The target is a lyase from Nitrosopumilaceae, and the sequence shown may be only one domain of it.

Target sequence: MNGFLFLISLLVLSTGIAYAQPLDQIHSQITSNDDISAVIQLDWNYDELVKKYEIGCVSCIPNTSYFSTETSFNLKNVTAFPNSSYAMLYIIAYDSNDEIIDAKQILVDIKS

The starting binder is a nanobody, numbered here sequentially along the chain: EVQLVESGGGLVQAGGSLRLSCVASGIISDLYLMAWYRQPPGNERDWVATIFLGETYYADSVKGRFTVSRDNAKNTLYLQMNSLEPEDTATYYCWDHRYIIWGQGTLVTVSS

Structure prediction before any mutation:
């Protein structure tokens, strides 16, 4: 099984054709913001190779992370970095072997 | 149990360079999201730079002067700081998303 996936990946790289990755299209929307913290709705596309997602906030104090099998997540209590208008979030996609198959960082302006 | 130990701080003249190290010790799995923060005297902790799956991101105030890099074989995160300014004076902290811990930091003092 892993050898089959490896061959597919090599063919994509050798031809220069990029496969759609599980997290290529993430939509983020601020649904609440009180100048202290925000609620951010995250949505992305289904991918059959993904077993679970990890969603977290790097800028938050304390830092947070969550696991989900859904393709959307309502992330609460999001705060920006100190002295910045930006919050930094992330999503990591894991396959059935608990290996990372995609990951994306999301910068959201929450103090504009 | 994982610990992060920062080192390489010290006193340096404006325009000088320093290289900070962050060594992760203990039983370690994939360290794919790590960051540098700094806390200037009397101020809150600021984000400096992030490395995520080999991609690097920088705060505007350090872009072009600082470079984050990683040696996976040594479980070590580096921050190369060039063209240092007095405003870079701070205690620098390493952070890792998976273990969500902070070290004691390493003090950088930039004199004019």
């Amino acid at each position: 099984m892993n050898g089959f996936l490896f061959l597919i990946s090599l063919l994509v790289l050798s031809t220069g054709i990029a496969y759609a990755q599980p997290l290529d299209q993430i939509h983020s929307q601020i649904t609440s913001n009180d100048d202290i913290s925000a609620v951010i709705q995250l949505d992305w596309n289904y991918d059959e190779l993904v077993k679970k997602y990890e969603i977290g906030c790097v800028s938050c104090i304390p830092n947070t992370s969550y696991f989900s099998t859904e393709t959307s997540f309502n992330l609460k209590n999001v705060t920006a970095f100190p002295n910045s208008s930006y919050a930094m979030l992330y999503i990591i996609a894991y396959d059935s072997n608990d290996e990372i198959i995609d990951a994306k960082q999301i910068l959201v302006d929450i103090k504009s | 149990e994982v610990q992060l130990v920062e080192s390489g701080g010290g006193l340096v003249q404006a325009g000088g360079s320093l290289r900070l190290s962050c060594v992760a010790s203990g039983i370690i799995s994939d360290l794919y999201l790590m960051a540098w923060y700094r806390q200037p005297p009397g101020n809150e902790r600021d984000w400096v730079a992030t490395i995520f799956l080999g991609e690097t991101y920088y705060a505007d105030s350090v872009k072009g002067r600082f470079t984050v890099s990683r040696d996976n074989a040594k479980n070590t995160l580096y921050l190369q700081m060039n063209s240092l300014e007095p405003e870079d004076t701070a205690t620098y902290y390493c952070w890792d998303h998976r273990y969500i811990i902070w070290g004691q930091g390493t003090l950088v003092t930039v004199s004019s």

Every structure and every binding outcome below was computed by a model, not measured at the bench, and none should be taken as an experimental finding.

## Variant 1: Y57K and H97N

Two replacements were made together. Y57, in the binder's CDR2, lay against Q105 of the target. H97, in CDR3, rested against the target's Y90.

Following Y57K and H97N, binding to the target was predicted to be greatly enhanced, and both replacements were carried forward.

In the model, K57 reached the target's M88 as well as Q105, while N97 kept its contact with Y90 and added a hydrogen bond to it. Nearby, the binder's W47 gained contact with L107, and T50 and the backbone of E55 each formed a hydrogen bond to Q105. One bond, from the binder's W95 to the target's N63, was lost. Asparagine's polar amide probably helped at Y90, but this variant alone cannot divide the credit between the two replacements.

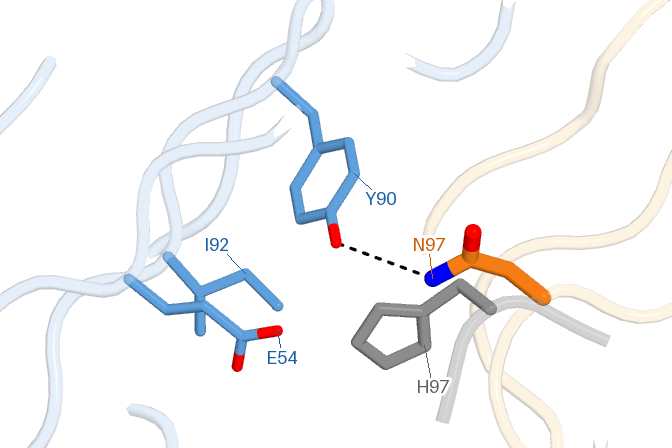
H97N on the binder, with the old side chain in gray, the new one in orange and target residues E54, Y90 and I92 in blue. Dashes in these pictures mark polar contacts in a single prediction; some don't hold up in repeat predictions, and the text doesn't count them.

## Variant 2: Y32I and N97W

Next came a pair spanning two loops. Y32, in CDR1, touched the target's I100. N97, in CDR3, held Y90 through both contact and a hydrogen bond.

Once Y32I and N97W were made, the interaction with the target was, by prediction, severely undermined. Y32 and N97 were kept.

I32 had only a marginal contact with the target's I100. W97 still bonded to Y90 and also met N63, and the binder's R98 formed a salt bridge with the target's E54. On paper that is a fair list of contacts, so the list does not explain the drop, and the two replacements cannot be told apart.

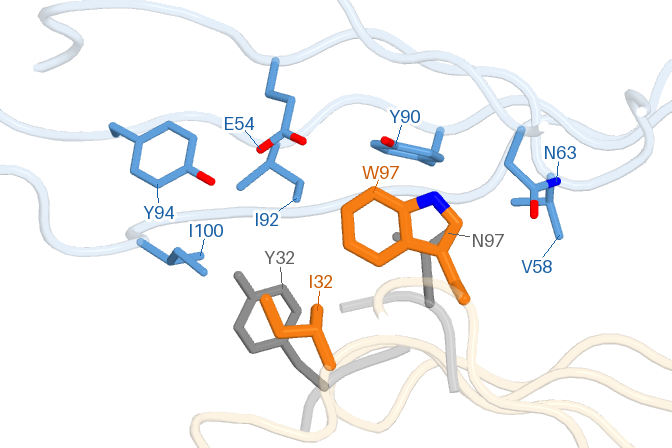
Y32I and N97W on the binder, with target residues including E54, N63, Y90, I92 and I100.

## Variant 3: D30S

D30 sits in CDR1, close in sequence to Y32, but had no steady contact with the target. The replacement exchanged a negatively charged side chain for a small, neutral, polar one.

D30S left the binder a stronger binder in the model's estimate, by a plain margin, and S30 was carried forward.

S30 did not touch the target either. The changes appeared beside it: the binder's L31 met the target's I100, and Y32 met I92 and bonded to E54. Since E54 is acidic, removing a negative charge from this loop may have eased its approach, though that is only an inference.

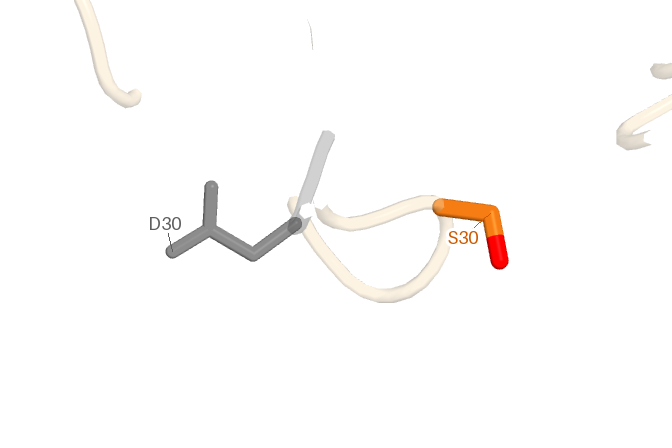
D30S on the binder, with the old binder laid onto the new pose; no target residue is close enough to be drawn.

## Variant 4: F52L

F52, in CDR2, lay across four target residues: Y90, I92, A103 and Q105. Leucine is also nonpolar, but smaller and not aromatic.

Following F52L, binding to the target was predicted to be enhanced, again by a plain margin, and L52 joined the best design so far.

L52 kept I92, A103 and Q105 and gave up Y90. Elsewhere, the binder's E55 gained contact with the target's K104, while L31 lost I100. A compact nonpolar side chain may simply suit I92 and A103 better than a bulky ring.

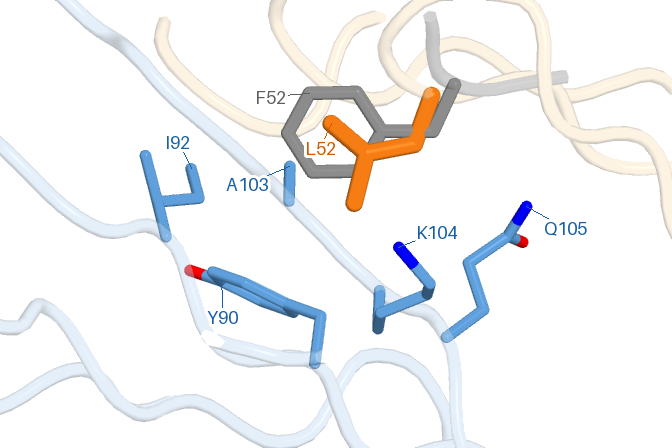
F52L on the binder, with target residues Y90, I92, A103, K104 and Q105.

## Variant 5: L52H

The same position was changed again. L52 now rested on the target's I92, A103 and Q105, and histidine would put a polar ring there.

Once L52H was made, the interaction with the target was expected to be badly undermined, so L52 stayed.

The model gave no reliable placement for H52, so there are no new contacts to read. A likely reason is polarity: histidine is a poorer match than leucine for nonpolar neighbors such as I92 and A103.

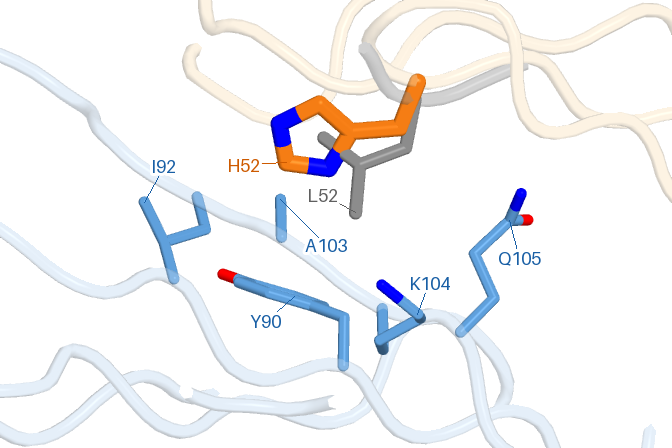
L52H on the binder, laid onto the earlier design's pose, with target residues Y90, I92, A103, K104 and Q105.

## Variant 6: I51G and L52E

Two adjacent CDR2 residues were replaced. I51 made only slight contact with the target's Q105, whereas L52 covered I92, A103 and Q105.

I51G and L52E left the binder a far weaker binder, according to the prediction, and neither was kept.

Neither new residue could be placed with confidence. A negative charge at position 52 would sit poorly against I92 and A103, which is a reasonable suspicion. Still, I51G also removed a whole side chain, and the pair was never separated.

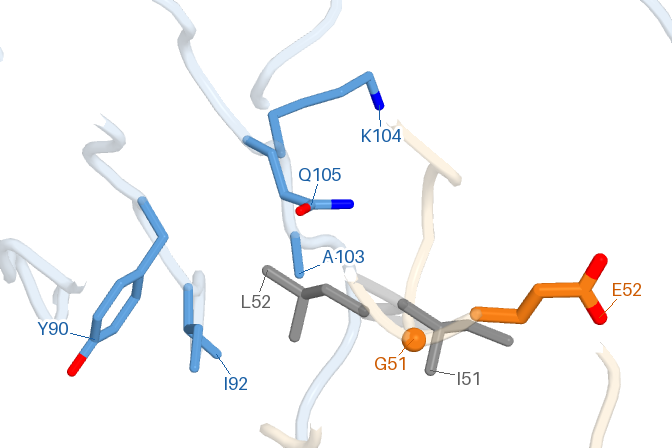
I51G and L52E on the binder, laid onto the earlier design's pose, with target residues Y90, I92, A103, K104 and Q105.

## Variant 7: E55R

E55, in CDR2, did several jobs at once. It lay against the target's K104, its side chain bonded to the backbone of Q105, and its own backbone made a further hydrogen bond to Q105. Arginine reverses its charge.

Following E55R, binding to the target was predicted to be sharply reduced, and E55 was retained.

R55 had no dependable position in the model. The probable reason is electrostatic: a positive side chain would replace a negative one beside the positively charged K104, turning attraction into repulsion.

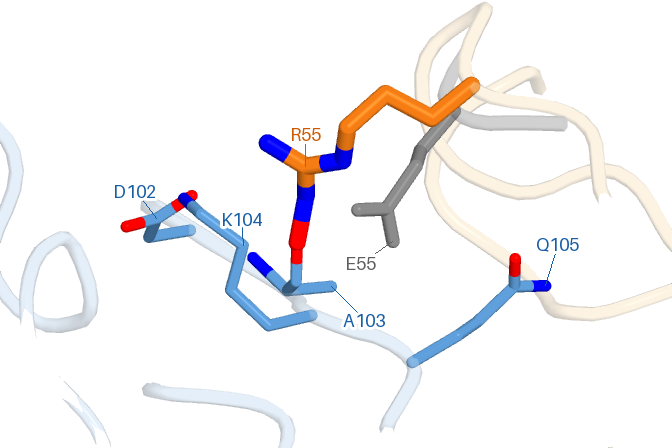
E55R on the binder, with target residues D102, A103, K104 and Q105.

## Variant 8: Y32S

Y32 was tested here on its own. In the best design so far it lay against the target's I92, and serine would take away the whole aromatic ring.

Once Y32S was made, the interaction with the target was predicted to be preserved, about level with the best design so far. With no gain to bank, Y32 was kept.

S32 had no steady contact with the target. In exchange, the binder's L31 met the target's I100, and N97 bonded to N63. These gains may have made up for the lost ring, which suggests that tyrosine is useful here but not essential.

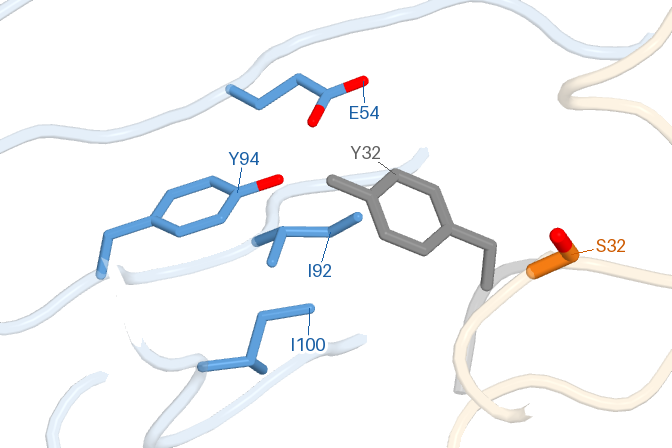
Y32S on the binder, with target residues E54, I92, Y94 and I100.

## Variant 9: E55Y

Position 55 was revisited, with E55 still touching the target's K104 and bonded to Q105 through both side chain and backbone. Tyrosine is neutral, large and aromatic.

E55Y left the binder a much weaker binder, as far as the model can tell, and E55 stayed in place.

Y55, too, lacked a trustworthy placement. Compared with E55R, this replacement brought no repelling charge, yet it also fared far worse. Together the two suggest that glutamate's negative charge opposite K104 matters in itself.

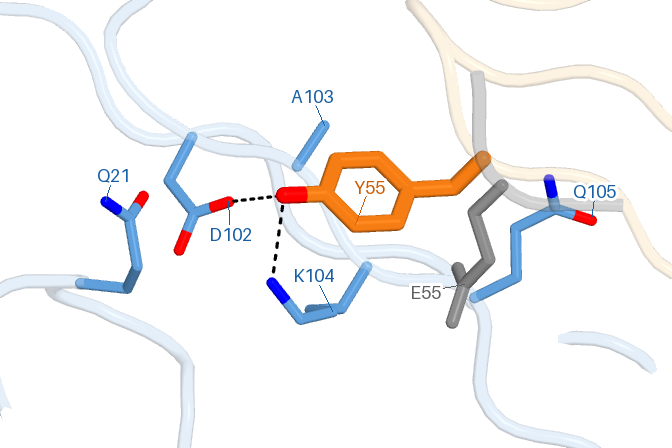
E55Y on the binder, with target residues Q21, D102, A103, K104 and Q105.

## Variant 10: T50S

T50, at the start of CDR2, touched the target's M88 and formed a hydrogen bond to Q105. Serine keeps the hydroxyl group but lacks threonine's methyl.

Following T50S, binding to the target was predicted to be reduced, by a plain rather than a large margin. T50 was kept.

S50 still bonded to Q105 but no longer touched M88. This is an unusually clean comparison, and it suggests that the small methyl group earned its place against nonpolar M88.

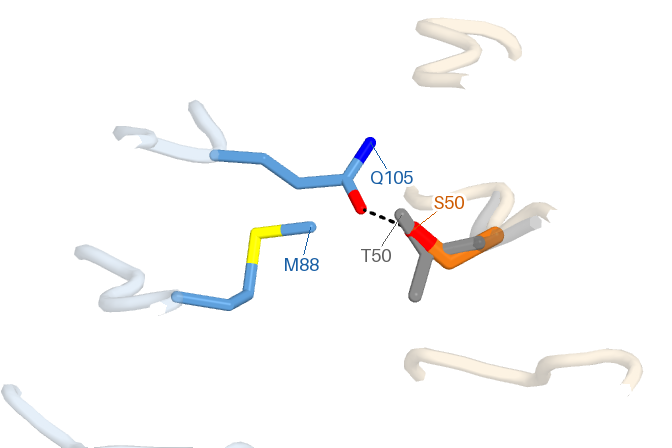
T50S on the binder, with target residues M88 and Q105.

## Variant 11: Y32L and T50I

This pair joined CDR1 to CDR2. Y32 lay against the target's I92, while T50 touched M88 and bonded to Q105.

Once Y32L and T50I were made, the interaction with the target was computed to be heavily undermined, and both original residues were retained.

Neither L32 nor I50 was placed confidently. Isoleucine has no hydroxyl, so it could not replace the side-chain hydrogen bond to Q105, which may be part of the cost. The share owed to Y32L remains unknown.

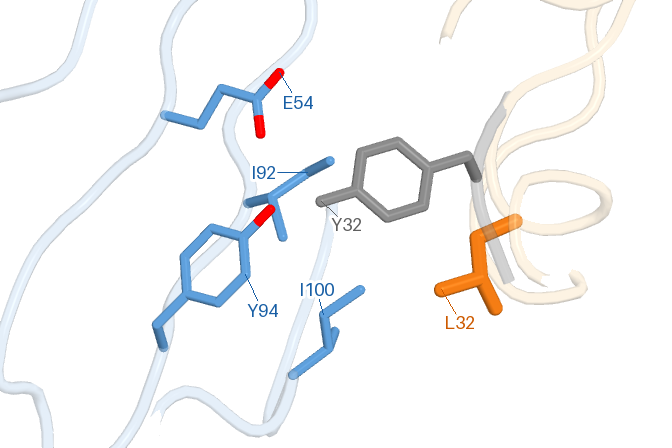
Y32L on the binder, laid onto the earlier design's pose, with target residues E54, I92, Y94 and I100.

## Variant 12: Y32F and L52F

Both replacements brought in phenylalanine. Y32 rested on the target's I92, and L52 on I92, A103 and Q105.

Y32F and L52F left the binder a far weaker binder in the prediction, and neither was carried forward.

F32 kept its contact with I92. F52 held all three of leucine's partners and regained Y90, while the binder's L53 lost contact with D102. More contact did not mean better predicted binding. The result agrees with the earlier preference for leucine over phenylalanine at 52, but Y32F may have contributed.

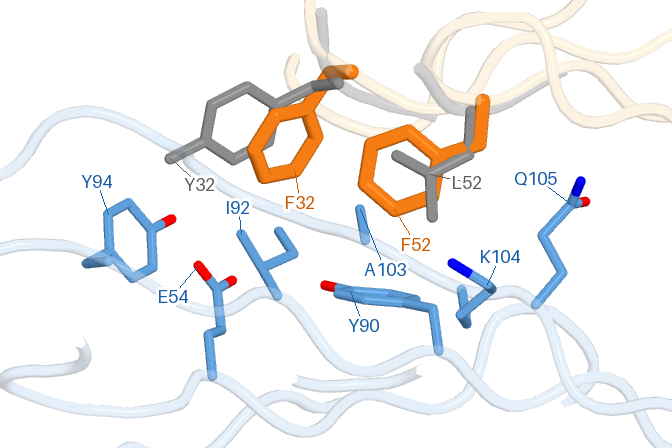
Y32F and L52F on the binder, with target residues including Y90, I92, A103, K104 and Q105.

## Variant 13: K57Y

This replacement put the starting residue back at position 57, leaving everything else in the best design so far alone. K57 touched the target's M88 and Q105.

Following K57Y, binding to the target was predicted to be greatly reduced, so K57 was kept.

Y57 touched M88, Q105 and L107, and its side chain bonded to the backbone of Q105. Meanwhile the binder's W47 lost L107, and L53 lost D102. These contacts do not account for so large a fall. The comparison does, however, isolate position 57: in this design, lysine was strongly preferred to tyrosine.

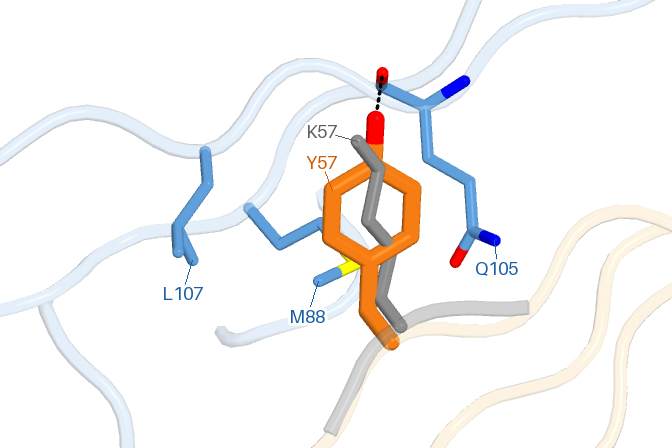
K57Y on the binder, with target residues M88, Q105 and L107.

## Variant 14: L52R

L52, still resting on the target's I92, A103 and Q105, was replaced by a long, positively charged side chain.

Once L52R was made, the interaction with the target was, in the model's view, severely undermined. L52 remained.

R52 could not be placed reliably. As with histidine, the likely trouble is a polar group set against nonpolar I92 and A103, here with a full charge as well.

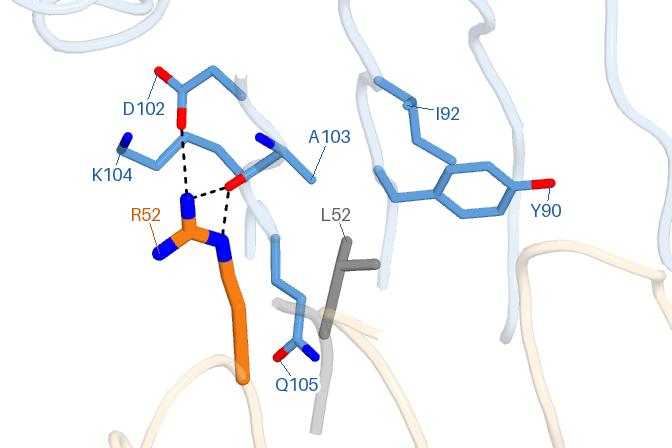
L52R on the binder, with target residues Y90, I92, D102, A103, K104 and Q105.

## Variant 15: I100N

The binder's own I100, in CDR3, touched the target's N63. Asparagine would exchange a nonpolar side chain for a polar one.

I100N left the binder an equally good binder, by prediction, and the original isoleucine was kept.

N100 had only a faint contact with N63. Around it, the binder's N97 bonded to N63, W95 met V58 and L52 met K104, while L53 lost D102. The gains and losses may roughly cancel, leaving this position tolerant of the change.

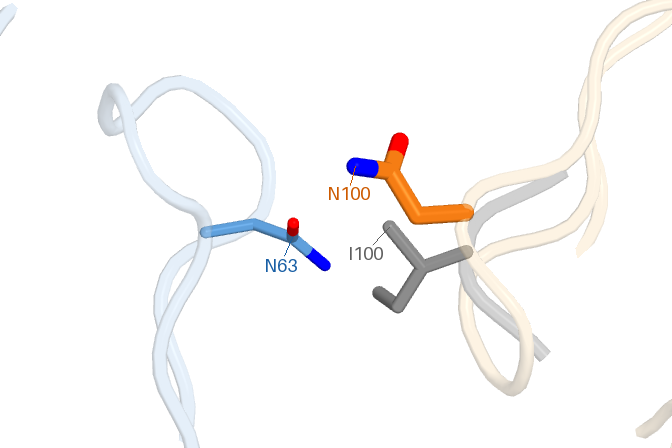
I100N on the binder, with target residue N63.

## Variant 16: Y32W and T50Y

Here two larger aromatic side chains were introduced. Y32 lay against the target's I92, and T50 touched M88 and bonded to Q105.

Following Y32W and T50Y, binding to the target was predicted to be drastically reduced, and neither replacement was kept.

The model placed neither residue with confidence. Tyrosine is much larger than threonine, so crowding at position 50 is a plausible cause, but W32 cannot be excluded.

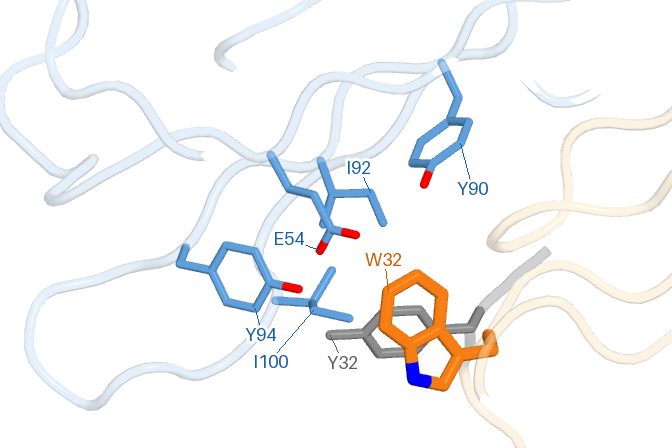
Y32W on the binder, laid onto the earlier design's pose, with target residues E54, Y90, I92, Y94 and I100.

## The best design overall

The best design overall was the one reached with F52L. It carries four replacements relative to the start, D30S, F52L, Y57K and H97N, and is predicted to bind far better than the starting nanobody.

Final sequence: EVQLVESGGGLVQAGGSLRLSCVASGIISSLYLMAWYRQPPGNERDWVATILLGETKYADSVKGRFTVSRDNAKNTLYLQMNSLEPEDTATYYCWDNRYIIWGQGTLVTVSS

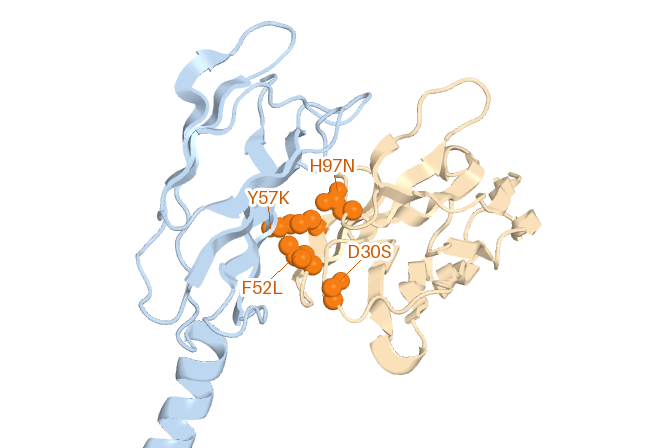
The whole final complex, with the target in pale blue, the binder in pale orange and the side chains that differ from the start as orange spheres.

## What this target wants from a binder

The predictions favor a binder whose CDR2 matches the target's M88, I92 and A103 to K104 and Q105 closely. Position 52 wants a compact nonpolar side chain: leucine did better than phenylalanine, while histidine and arginine each failed badly alone, and glutamate did so alongside I51G. Position 55 wants glutamate, facing K104; neither a positive nor a neutral aromatic replacement was tolerated. Position 50 wants threonine, which offers both a hydroxyl for Q105 and a methyl for M88. Serine was worse, and isoleucine and tyrosine failed in pairs with changes at 32. Position 57 strongly favors lysine over tyrosine, for reasons the contacts leave open.

In CDR3, asparagine at 97 bonds to the target's Y90 and belongs to the best design, but its own contribution was never isolated. Position 100 accepted either isoleucine or asparagine. In CDR1, serine at 30 improved on aspartate without touching the target, so residues outside the contact surface deserve attention too. Position 32 accepted serine in place of tyrosine; its other replacements were tried only in losing pairs, so they remain unresolved.

Several contacts were never varied: the binder's L33 against V58 and Y90, W47 against F81, M88 and L107, and D46 bonded to N83. Keeping them is the cautious choice, though their importance is untested.

What to avoid, on these predictions, is charge or added polarity at 52, loss of the negative charge at 55, and trading away threonine at 50. Nor should contacts simply be counted: phenylalanine at 52 and tyrosine at 57 both touched more of the target than the residues they replaced, yet the variants carrying them were predicted to bind far worse.